Target: predicted adenylate cyclase from Methanobacteriales (possibly one domain of it): MIEVEVKAKISSGDEVSERIISLGGRHVSDEEQTDIYFNAPHRDFAETDEALRIRKTGERTFITYKGPKIDDRSKTRKELEVEVADAETAAGILESLGFRRVRDVLKERRTYSLEDFTISIDTVRGLGTYLEIERDLPDGSDYGDALSEIFELYRKLGVSEGFERKSYLELLEAEAE

Starting antibody Fv, numbered sequentially along each chain: VH: EVQLVESGGGLVQPGGSLRLSCAASGFTLNNAGIHWVRQAPGKGLEWVGLIIPLNGYIIYDPKFQDRATISADNSKNTAYLQMNSLRAEDTAVYYCARNTKKGPDYWGQGTLVTVSS VL: DIQMTQSPSSLSASVGDRVTITCRASRDIYEYLNWYQQKPGKAPKVLIYYADDLYEGVPSRFSGSGSGTDYTLTISSLQPEDFATYYCLQGLSDARTFGQGTKVEIK

Predicted complex (target, then binder):
Amino acid sequence: MIEVEVKAKISSGDEVSERIISLGGRHVSDEEQTDIYFNAPHRDFAETDEALRIRKTGERTFITYKGPKIDDRSKTRKELEVEVADAETAAGILESLGFRRVRDVLKERRTYSLEDFTISIDTVRGLGTYLEIERDLPDGSDYGDALSEIFELYRKLGVSEGFERKSYLELLEAEAE
Amino acid sequence: EVQLVESGGGLVQPGGSLRLSCAASGFTLNNAGIHWVRQAPGKGLEWVGLIIPLNGYIIYDPKFQDRATISADNSKNTAYLQMNSLRAEDTAVYYCARNTKKGPDYWGQGTLVTVSS
Amino acid sequence: DIQMTQSPSSLSASVGDRVTITCRASRDIYEYLNWYQQKPGKAPKVLIYYADDLYEGVPSRFSGSGSGTDYTLTISSLQPEDFATYYCLQGLSDARTFGQGTKVEIK
């Protein structure tokens, strides 16, 4: 499966939510996510385009490593994820190994499904509201066609600008400067 | 320092085969990938294909699909282009370029392949 | 298969001139477009990614713009070292496609 996704900054999550529903979309879930990002003692993840985080979402906790993006369409990267029982203990293990906590990303995520699309409206502390639309495709499908379909859905939702390629972590780090 | 060195060019007869190497240094091939691009004398750039070894992603321009094979050997940090059934129009300088999230950025100096009787 | 058409095929200009080169895609490519410079006998060098983002170390006289199917590379004040052929590259589809090139000659 090929995953295709596009993010855009929007002014009103409630207006977009109403349009999603009017197009036949269905609400799936609401979650609060706390992402605790770490940097390594032996290399700088901002320079290497890597990420290590502990994510709390609902009652579940995950450790995720993301390697550098290696496709100009930002869809290929090494990704390792495992669920853990306790976020504080996981953070303590990483800190004992010399990893340092660098920033938290806090967001509220409202998720909808519409046809083969997954649509997320994120309210991100310190950044504002963002819309993410993603779709999984069968292997061998052309990424460009899928991407065109996502942009057409953005148009139907009334979003024609604000497209963003940076992660929330990158955006927060840029503002701190 | 990122460097890419193509090798394996030279004179080949029509109907023959070529196997080009792209030796990479200054980065880990498995964590990036390699574009192959060629340029016939006096002509523009022509994209041949891409390999991203981490996930086994290999894509070819359809015009080469039936006679080109791109591969990589991570232990040697080297990518390869094999082409069969060569024709005079395959005469070109063949470049490799490092793949990044922003597309091909650093290029080798190229290796000339001449297909002639 | 996405076709990329550059214009003009060649141009001549004087040092200090503003130069514009255009690239048209056969379909919307959503700003997945790079610009490359190739000097005679040399390998290409990347100038711009994502239509308008300058690669590190590229002089600020180079800029890119465009959306949809139409994209432009601009050199605000042409320098002698800018004598080269310029190529666009679309990165939307799995098979990437170069434009045919625009040769810039300095009078």
């Amino acid at each position: 499966m090929i995953e295709v996704e596009v993010k855009a900054k929007i002014s009103s999550g409630d207006e977009v939510s109403e349009r999603i529903i009017s197009l036949g979309g269905r609400h799936v879930s609401d979650e609060e996510q706390t992402d605790i990002y770490f940097n390594a003692p032996h290399r700088d993840f901002a320079e290497t385009d890597e990420a290590l985080r502990i994510r709390k979402t609902g009652e579940r906790t995950f450790i995720t490593y993301k390697g550098p993006k290696i496709d100009d369409r930002s869809k290929t990267r090494k990704e390792l994820e495992v669920e853990v029982a306790d976020a504080e203990t996981a953070a303590g293990i990483l800190e004992s190994l010399g990893f340092r906590r660098v920033r938290d990303v806090l967001k509220e995520r409202r998720t909808y499904s519409l046809e083969d699309f997954t649509i997320s409206i994120d309210t991100v502390r310190g950044l504002g509201t963002y819309l993410e639309i993603e779709r999984d495709l069968p292997d061998g499908s052309d990424y460009g066609d899928a991407l065109s379909e996502i942009f057409e859905l953005y148009r139907k939702l009334g979003v024609s600008e604000g497209f963003e390629r940076k992660s929330y972590l990158e955006l927060l780090e840029a503002e701190a400067e | 320092e990122v460097q890419l060195v193509e090798s394996g060019g030279g004179l080949v007869q029509p109907g023959g085969s070529l196997r080009l190497s792209c030796a990479a240094s200054g980065f880990t091939l498995n964590n990036a990938g390699i574009h192959w691009v060629r340029q016939a004398p006096g002509k523009g750039l022509e994209w041949v294909g891409l390999i991203i070894p981490l996930n086994g992603y290999i894509i070819y321009d359809p015009k080469f699909q039936d006679r080109a094979t791109i591969s990589a050997d991570n232990s040697k940090n080297t990518a390869y282009l094999q082409m069969n059934s060569l024709r005079a129009e395959d005469t070109a300088v063949y470049y490799c370029a490092r793949n990044t999230k922003k597309g091909p950025d650093y290029w080798g100096q190229g290796t000339l392949v001449t297909v002639s009787s | 298969d996405i076709q990329m058409t550059q214009s003009p095929s060649s141009l001549s200009a004087s040092v200090g001139d503003r130069v514009t080169i255009t690239c048209r895609a056969s379909r919307d490519i959503y700003e997945y477009l790079n610009w490359y410079q190739q000097k005679p006998g040399k390998a290409p060098k990347v100038l711009i990614y994502y239509a308008d983002d300058l690669y590190e170390g590229v002089p600020s006289r180079f800029s890119g713009s465009g959306s949809g199917t139409d994209y432009t590379l601009t050199i605000s004040s042409l320098q002698p070292e800018d004598f080269a052929t310029y190529y666009c590259l679309q990165g939307l589809s799995d098979a990437r496609t170069f434009g045919q090139g625009t040769k810039v000659e300095i009078k």

All structures and binding outcomes here were computed, not measured.

## Trial 1: light-chain 30 and 31

Relative to the starting design, the variant with light-chain Y to V at position 30 and E to S at position 31 was predicted to bind far worse. In CDR-L1, Y30 had hydrogen-bonded to target S148 and rested against helical F151, while E31 grazed target R165. Valine lacks tyrosine's reach and hydroxyl, but the variant could not be placed reliably, and the mutations' effects were inseparable.

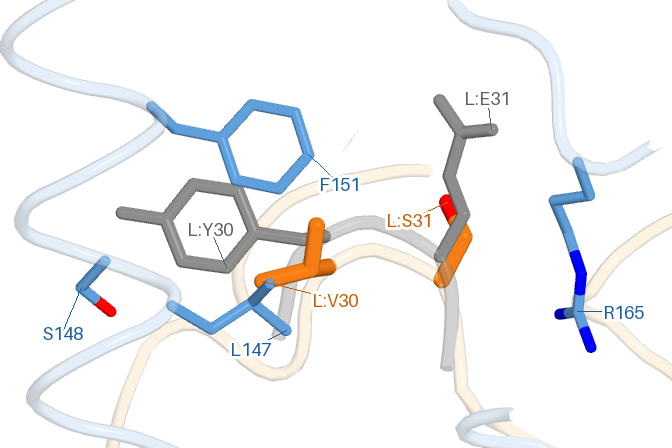
Light-chain Y to V at position 30 and E to S at position 31 near target S148, F151 and R165, with old side chains gray, new ones orange and target residues blue. Only one of the repeated predictions is pictured each time, with dashes for its possible hydrogen bonds; the text counts only contacts that most of the models share.

## Trial 2: light-chain 27, 32 and 94

Modeling suggested that, upon light-chain R to H at position 27, Y to D at position 32 and D to Q at position 94, the binder lost much of its affinity. R27 had formed a salt bridge with target D145, Y32 had lain against target R73 and L147, and D94 had paired with R73. No dependable pose emerged, plausibly because charge pairing and an aromatic surface disappeared together.

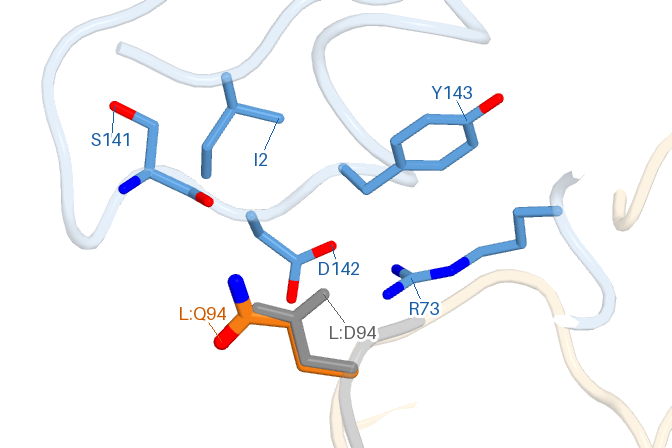
Light-chain D to Q at position 94, overlaid on the earlier pose, near target R73 and D142.

## Trial 3: heavy-chain 100 and 103, light-chain 94

Once heavy-chain T to H at position 100, heavy-chain G to H at position 103 and light-chain D to R at position 94 were introduced, predicted binding was far looser. In CDR-H3, T100 had shared a backbone hydrogen bond with target D72, which G103 skimmed. Histidines might have crowded this loop, and arginine might have repelled target R73, D94's former partner. Without a credible pose, the cause stayed open.

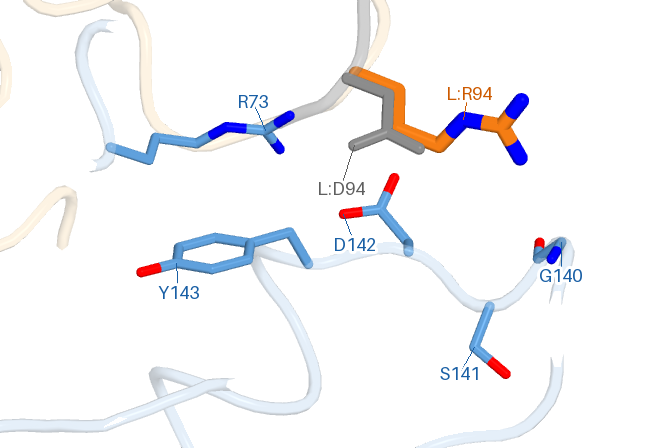
Light-chain D to R at position 94, overlaid on the earlier pose, near target R73 and D142.

## Trial 4: heavy-chain 100

For predicted binding, heavy-chain T to N at position 100 was detrimental. The backbone bond to target D72 vanished, and N100 found no lasting partner. The pose shifted, separating heavy-chain L54 from target I70 and heavy-chain Y57 from target R73. Threonine's branched side chain may have helped shape the loop.

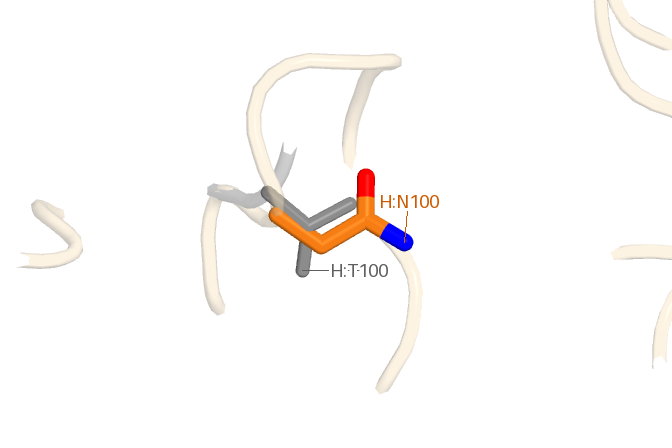
Heavy-chain T to N at position 100, with the old binder overlaid on the new pose and no target residue close enough to draw.

## Trial 5: light-chain 96

Bearing light-chain R to F at position 96, the binder was expected to bind less strongly. In CDR-L3, R96 had formed salt bridges with target D71 and D72, despite lying near positive R73. Phenylalanine merely brushed R73, suggesting that a nonpolar ring suited this charged loop poorly.

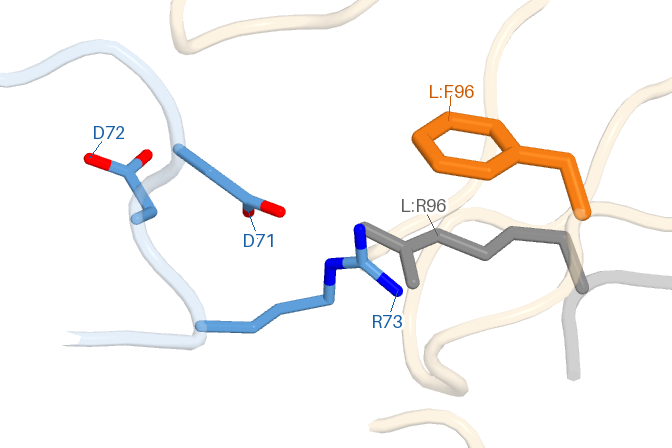
Light-chain R to F at position 96 beside target D71, D72 and R73.

## Trial 6: heavy-chain 31

Relative to the current lead, still the starting design, the variant with heavy-chain N to V at position 31 was predicted to bind far worse. No trustworthy pose was found. N31, in CDR-H1, had only grazed target I70, so its contacts did not explain the loss.

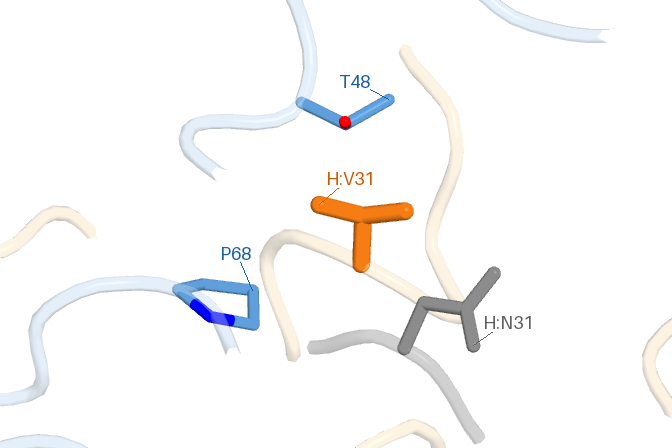
Heavy-chain N to V at position 31 near target T48 and P68.

## Trial 7: heavy-chain 30, 31 and 57

Modeling suggested that, upon heavy-chain N to D at position 30, N to I at position 31 and Y to K at position 57, the binder gained affinity. In CDR-H2, Y57 had hydrogen-bonded to target R73, whereas the flexible K57 reached the backbone of target S141 and leaned against Y143. I31 lightly met target P68 and I70, and position 30 still had no stable partner. Light-chain R96 lost its salt bridges, so these appeared dispensable here. No mutation could be credited alone, and all three entered the current lead.

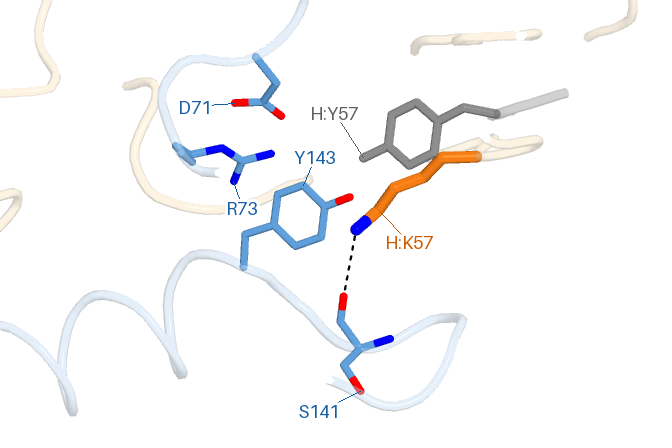
Heavy-chain Y to K at position 57 among target R73, S141 and Y143.

## Trial 8: heavy-chain 99

Once heavy-chain N to S at position 99 was introduced, the binder was predicted to bind more tightly. Serine kept asparagine's hydrogen bond to the target I70 backbone. Heavy-chain T100 gained backbone bonds to target I70 and D72, and heavy-chain D30 paired with target K78, although K57 left target Y143. The loop may have settled more favorably, and S99 was carried forward.

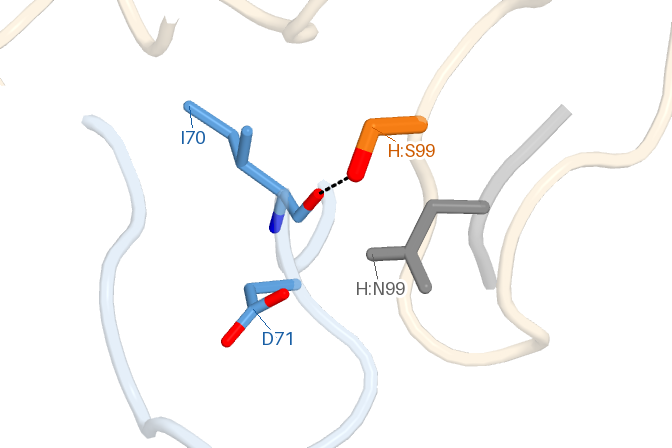
Heavy-chain N to S at position 99 beside target I70 and D71.

## Trial 9: light-chain 30

For predicted binding, light-chain Y to D at position 30 was severely detrimental. Y30 had covered target G144, L147 and F151, and the variant yielded no reliable pose. A short, charged side chain presumably could not replace a ring on this hydrophobic helix face.

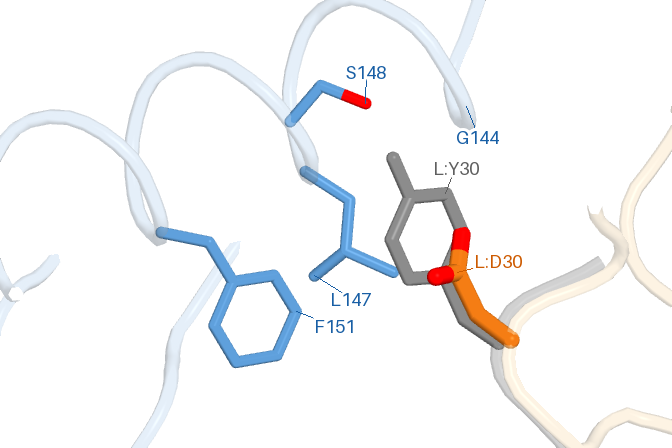
Light-chain Y to D at position 30 facing target G144, L147, S148 and F151.

## Trial 10: heavy-chain 31

Bearing heavy-chain I to V at position 31, the binder had about the same predicted strength, and I31 stayed. Both side chains rested against target P68, so isoleucine's extra carbon apparently added little. Given trial 6, valine's effect seemed to depend on the surrounding sequence.

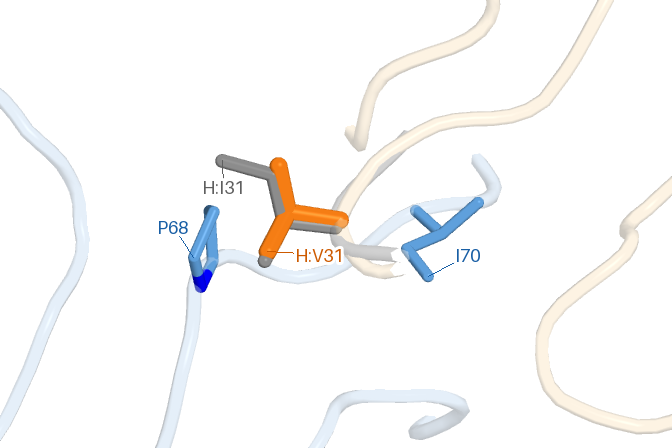
Heavy-chain I to V at position 31 near target P68 and I70.

## Trial 11: heavy-chain 101, light-chain 30

Relative to the current lead, the variant with heavy-chain K to D at position 101 and light-chain Y to V at position 30 was predicted to bind worse. K101 had formed a salt bridge with target D49. D101 paired with target K69 instead, but sat near the like-charged D49. V30 retained target F151 while losing G144 and L147. Either repulsion or reduced coverage could have been responsible.

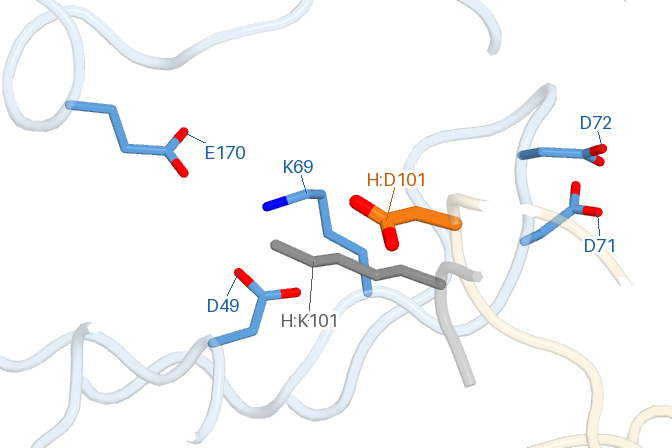
Heavy-chain K to D at position 101 near target D49 and K69.

## Trial 12: heavy-chain 50

Modeling suggested that, upon heavy-chain L to I at position 50, the binder roughly retained its affinity. These similarly sized hydrophobic residues both just skimmed target D71, consistent with a minor role. The current lead kept L50.

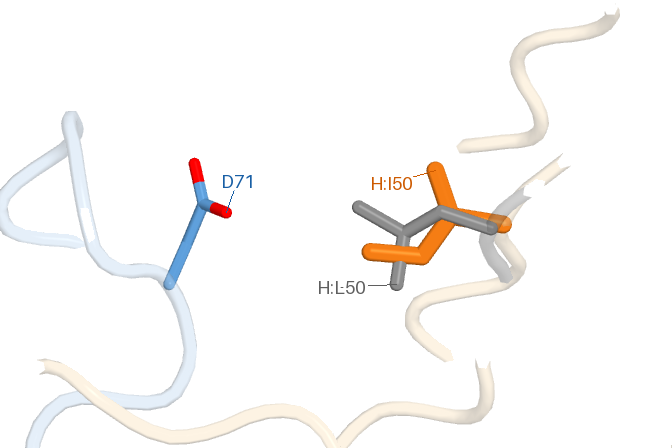
Heavy-chain L to I at position 50 near target D71.

## Trial 13: heavy-chain 99, light-chain 91

Once heavy-chain S to Q at position 99 and light-chain G to E at position 91 were introduced, predicted binding was tighter. Q99 preserved the hydrogen bond to the target I70 backbone. G91 had grazed target D72 and R73, while E91 grazed only R73, without a salt bridge. Heavy-chain K57 regained target S141 and Y143, and K101 met target D72, but T100 lost its backbone bonds. The gain may have been indirect and could not be assigned to either mutation. Both were kept.

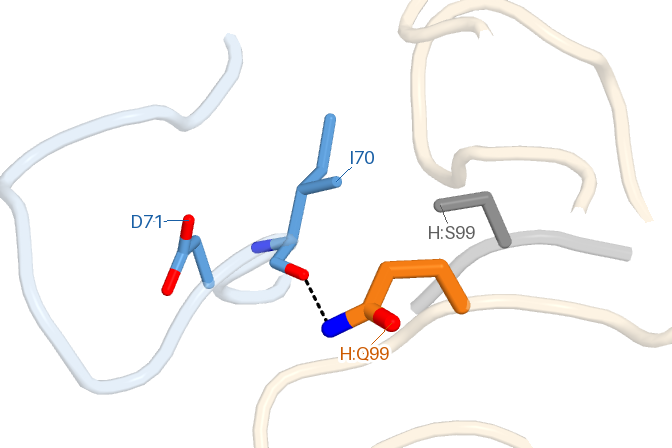
Heavy-chain S to Q at position 99 beside target I70 and D71.

## Trial 14: heavy-chain 32 and 57, light-chain 92

For predicted binding, heavy-chain A to V at position 32, heavy-chain K to V at position 57 and light-chain L to W at position 92 were together severely detrimental. A32 had skimmed target I70, K57 had engaged target S141 and Y143, and L92 had nestled against target G144 and L147. Valine could not supply lysine's hydrogen bond, and tryptophan may have been too bulky, but no dependable pose was available to check.

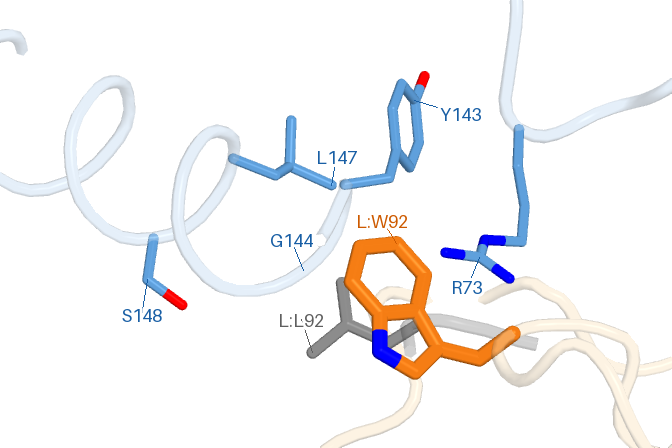
Light-chain L to W at position 92 near target R73, G144 and L147.

## Overall lead and target preferences

The best design came from trial 13 and carried heavy-chain D30, I31, K57 and Q99 with light-chain E91. It had a confidently modeled interface and was predicted to bind far better than the start.

Final sequence: VH: EVQLVESGGGLVQPGGSLRLSCAASGFTLDIAGIHWVRQAPGKGLEWVGLIIPLNGKIIYDPKFQDRATISADNSKNTAYLQMNSLRAEDTAVYYCARQTKKGPDYWGQGTLVTVSS VL: DIQMTQSPSSLSASVGDRVTITCRASRDIYEYLNWYQQKPGKAPKVLIYYADDLYEGVPSRFSGSGSGTDYTLTISSLQPEDFATYYCLQELSDARTFGQGTKVEIK

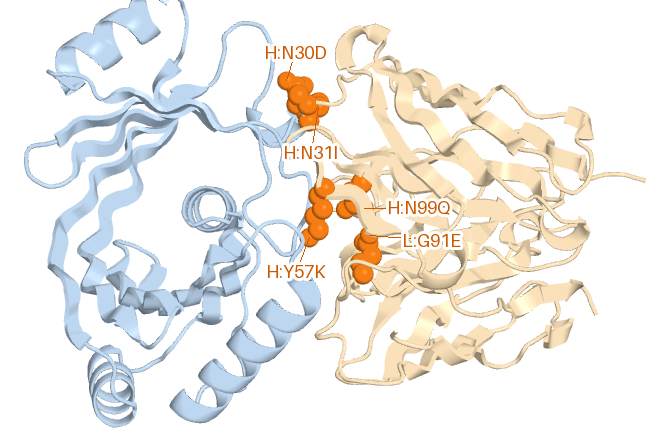
The final complex, with the target pale blue, the binder pale orange and side chains differing from the start as orange spheres.

Along the target's P68 to K78 loop, the predictions favored hydrophobic residues at heavy-chain 31, 52 and 54, and a polar residue at heavy-chain 99 bonding to the I70 backbone. On the target helix, they favored light-chain Y30 against F151, with Y32 and L92 against L147. Heavy-chain K57 supplied a long hydrogen-bond donor toward target S141.

The favored design also matched charges: heavy-chain D30 and K101 with target K78 and D49, and light-chain R27 and D94 with target D145 and R73. None of these pairs was tested alone.

The predictions argued most directly against aspartate at light-chain 30, phenylalanine at light-chain 96 and asparagine at heavy-chain 100. Charge reversals at light-chain 94 or heavy-chain 101, and tryptophan at light-chain 92, were disfavored only in combination with other mutations.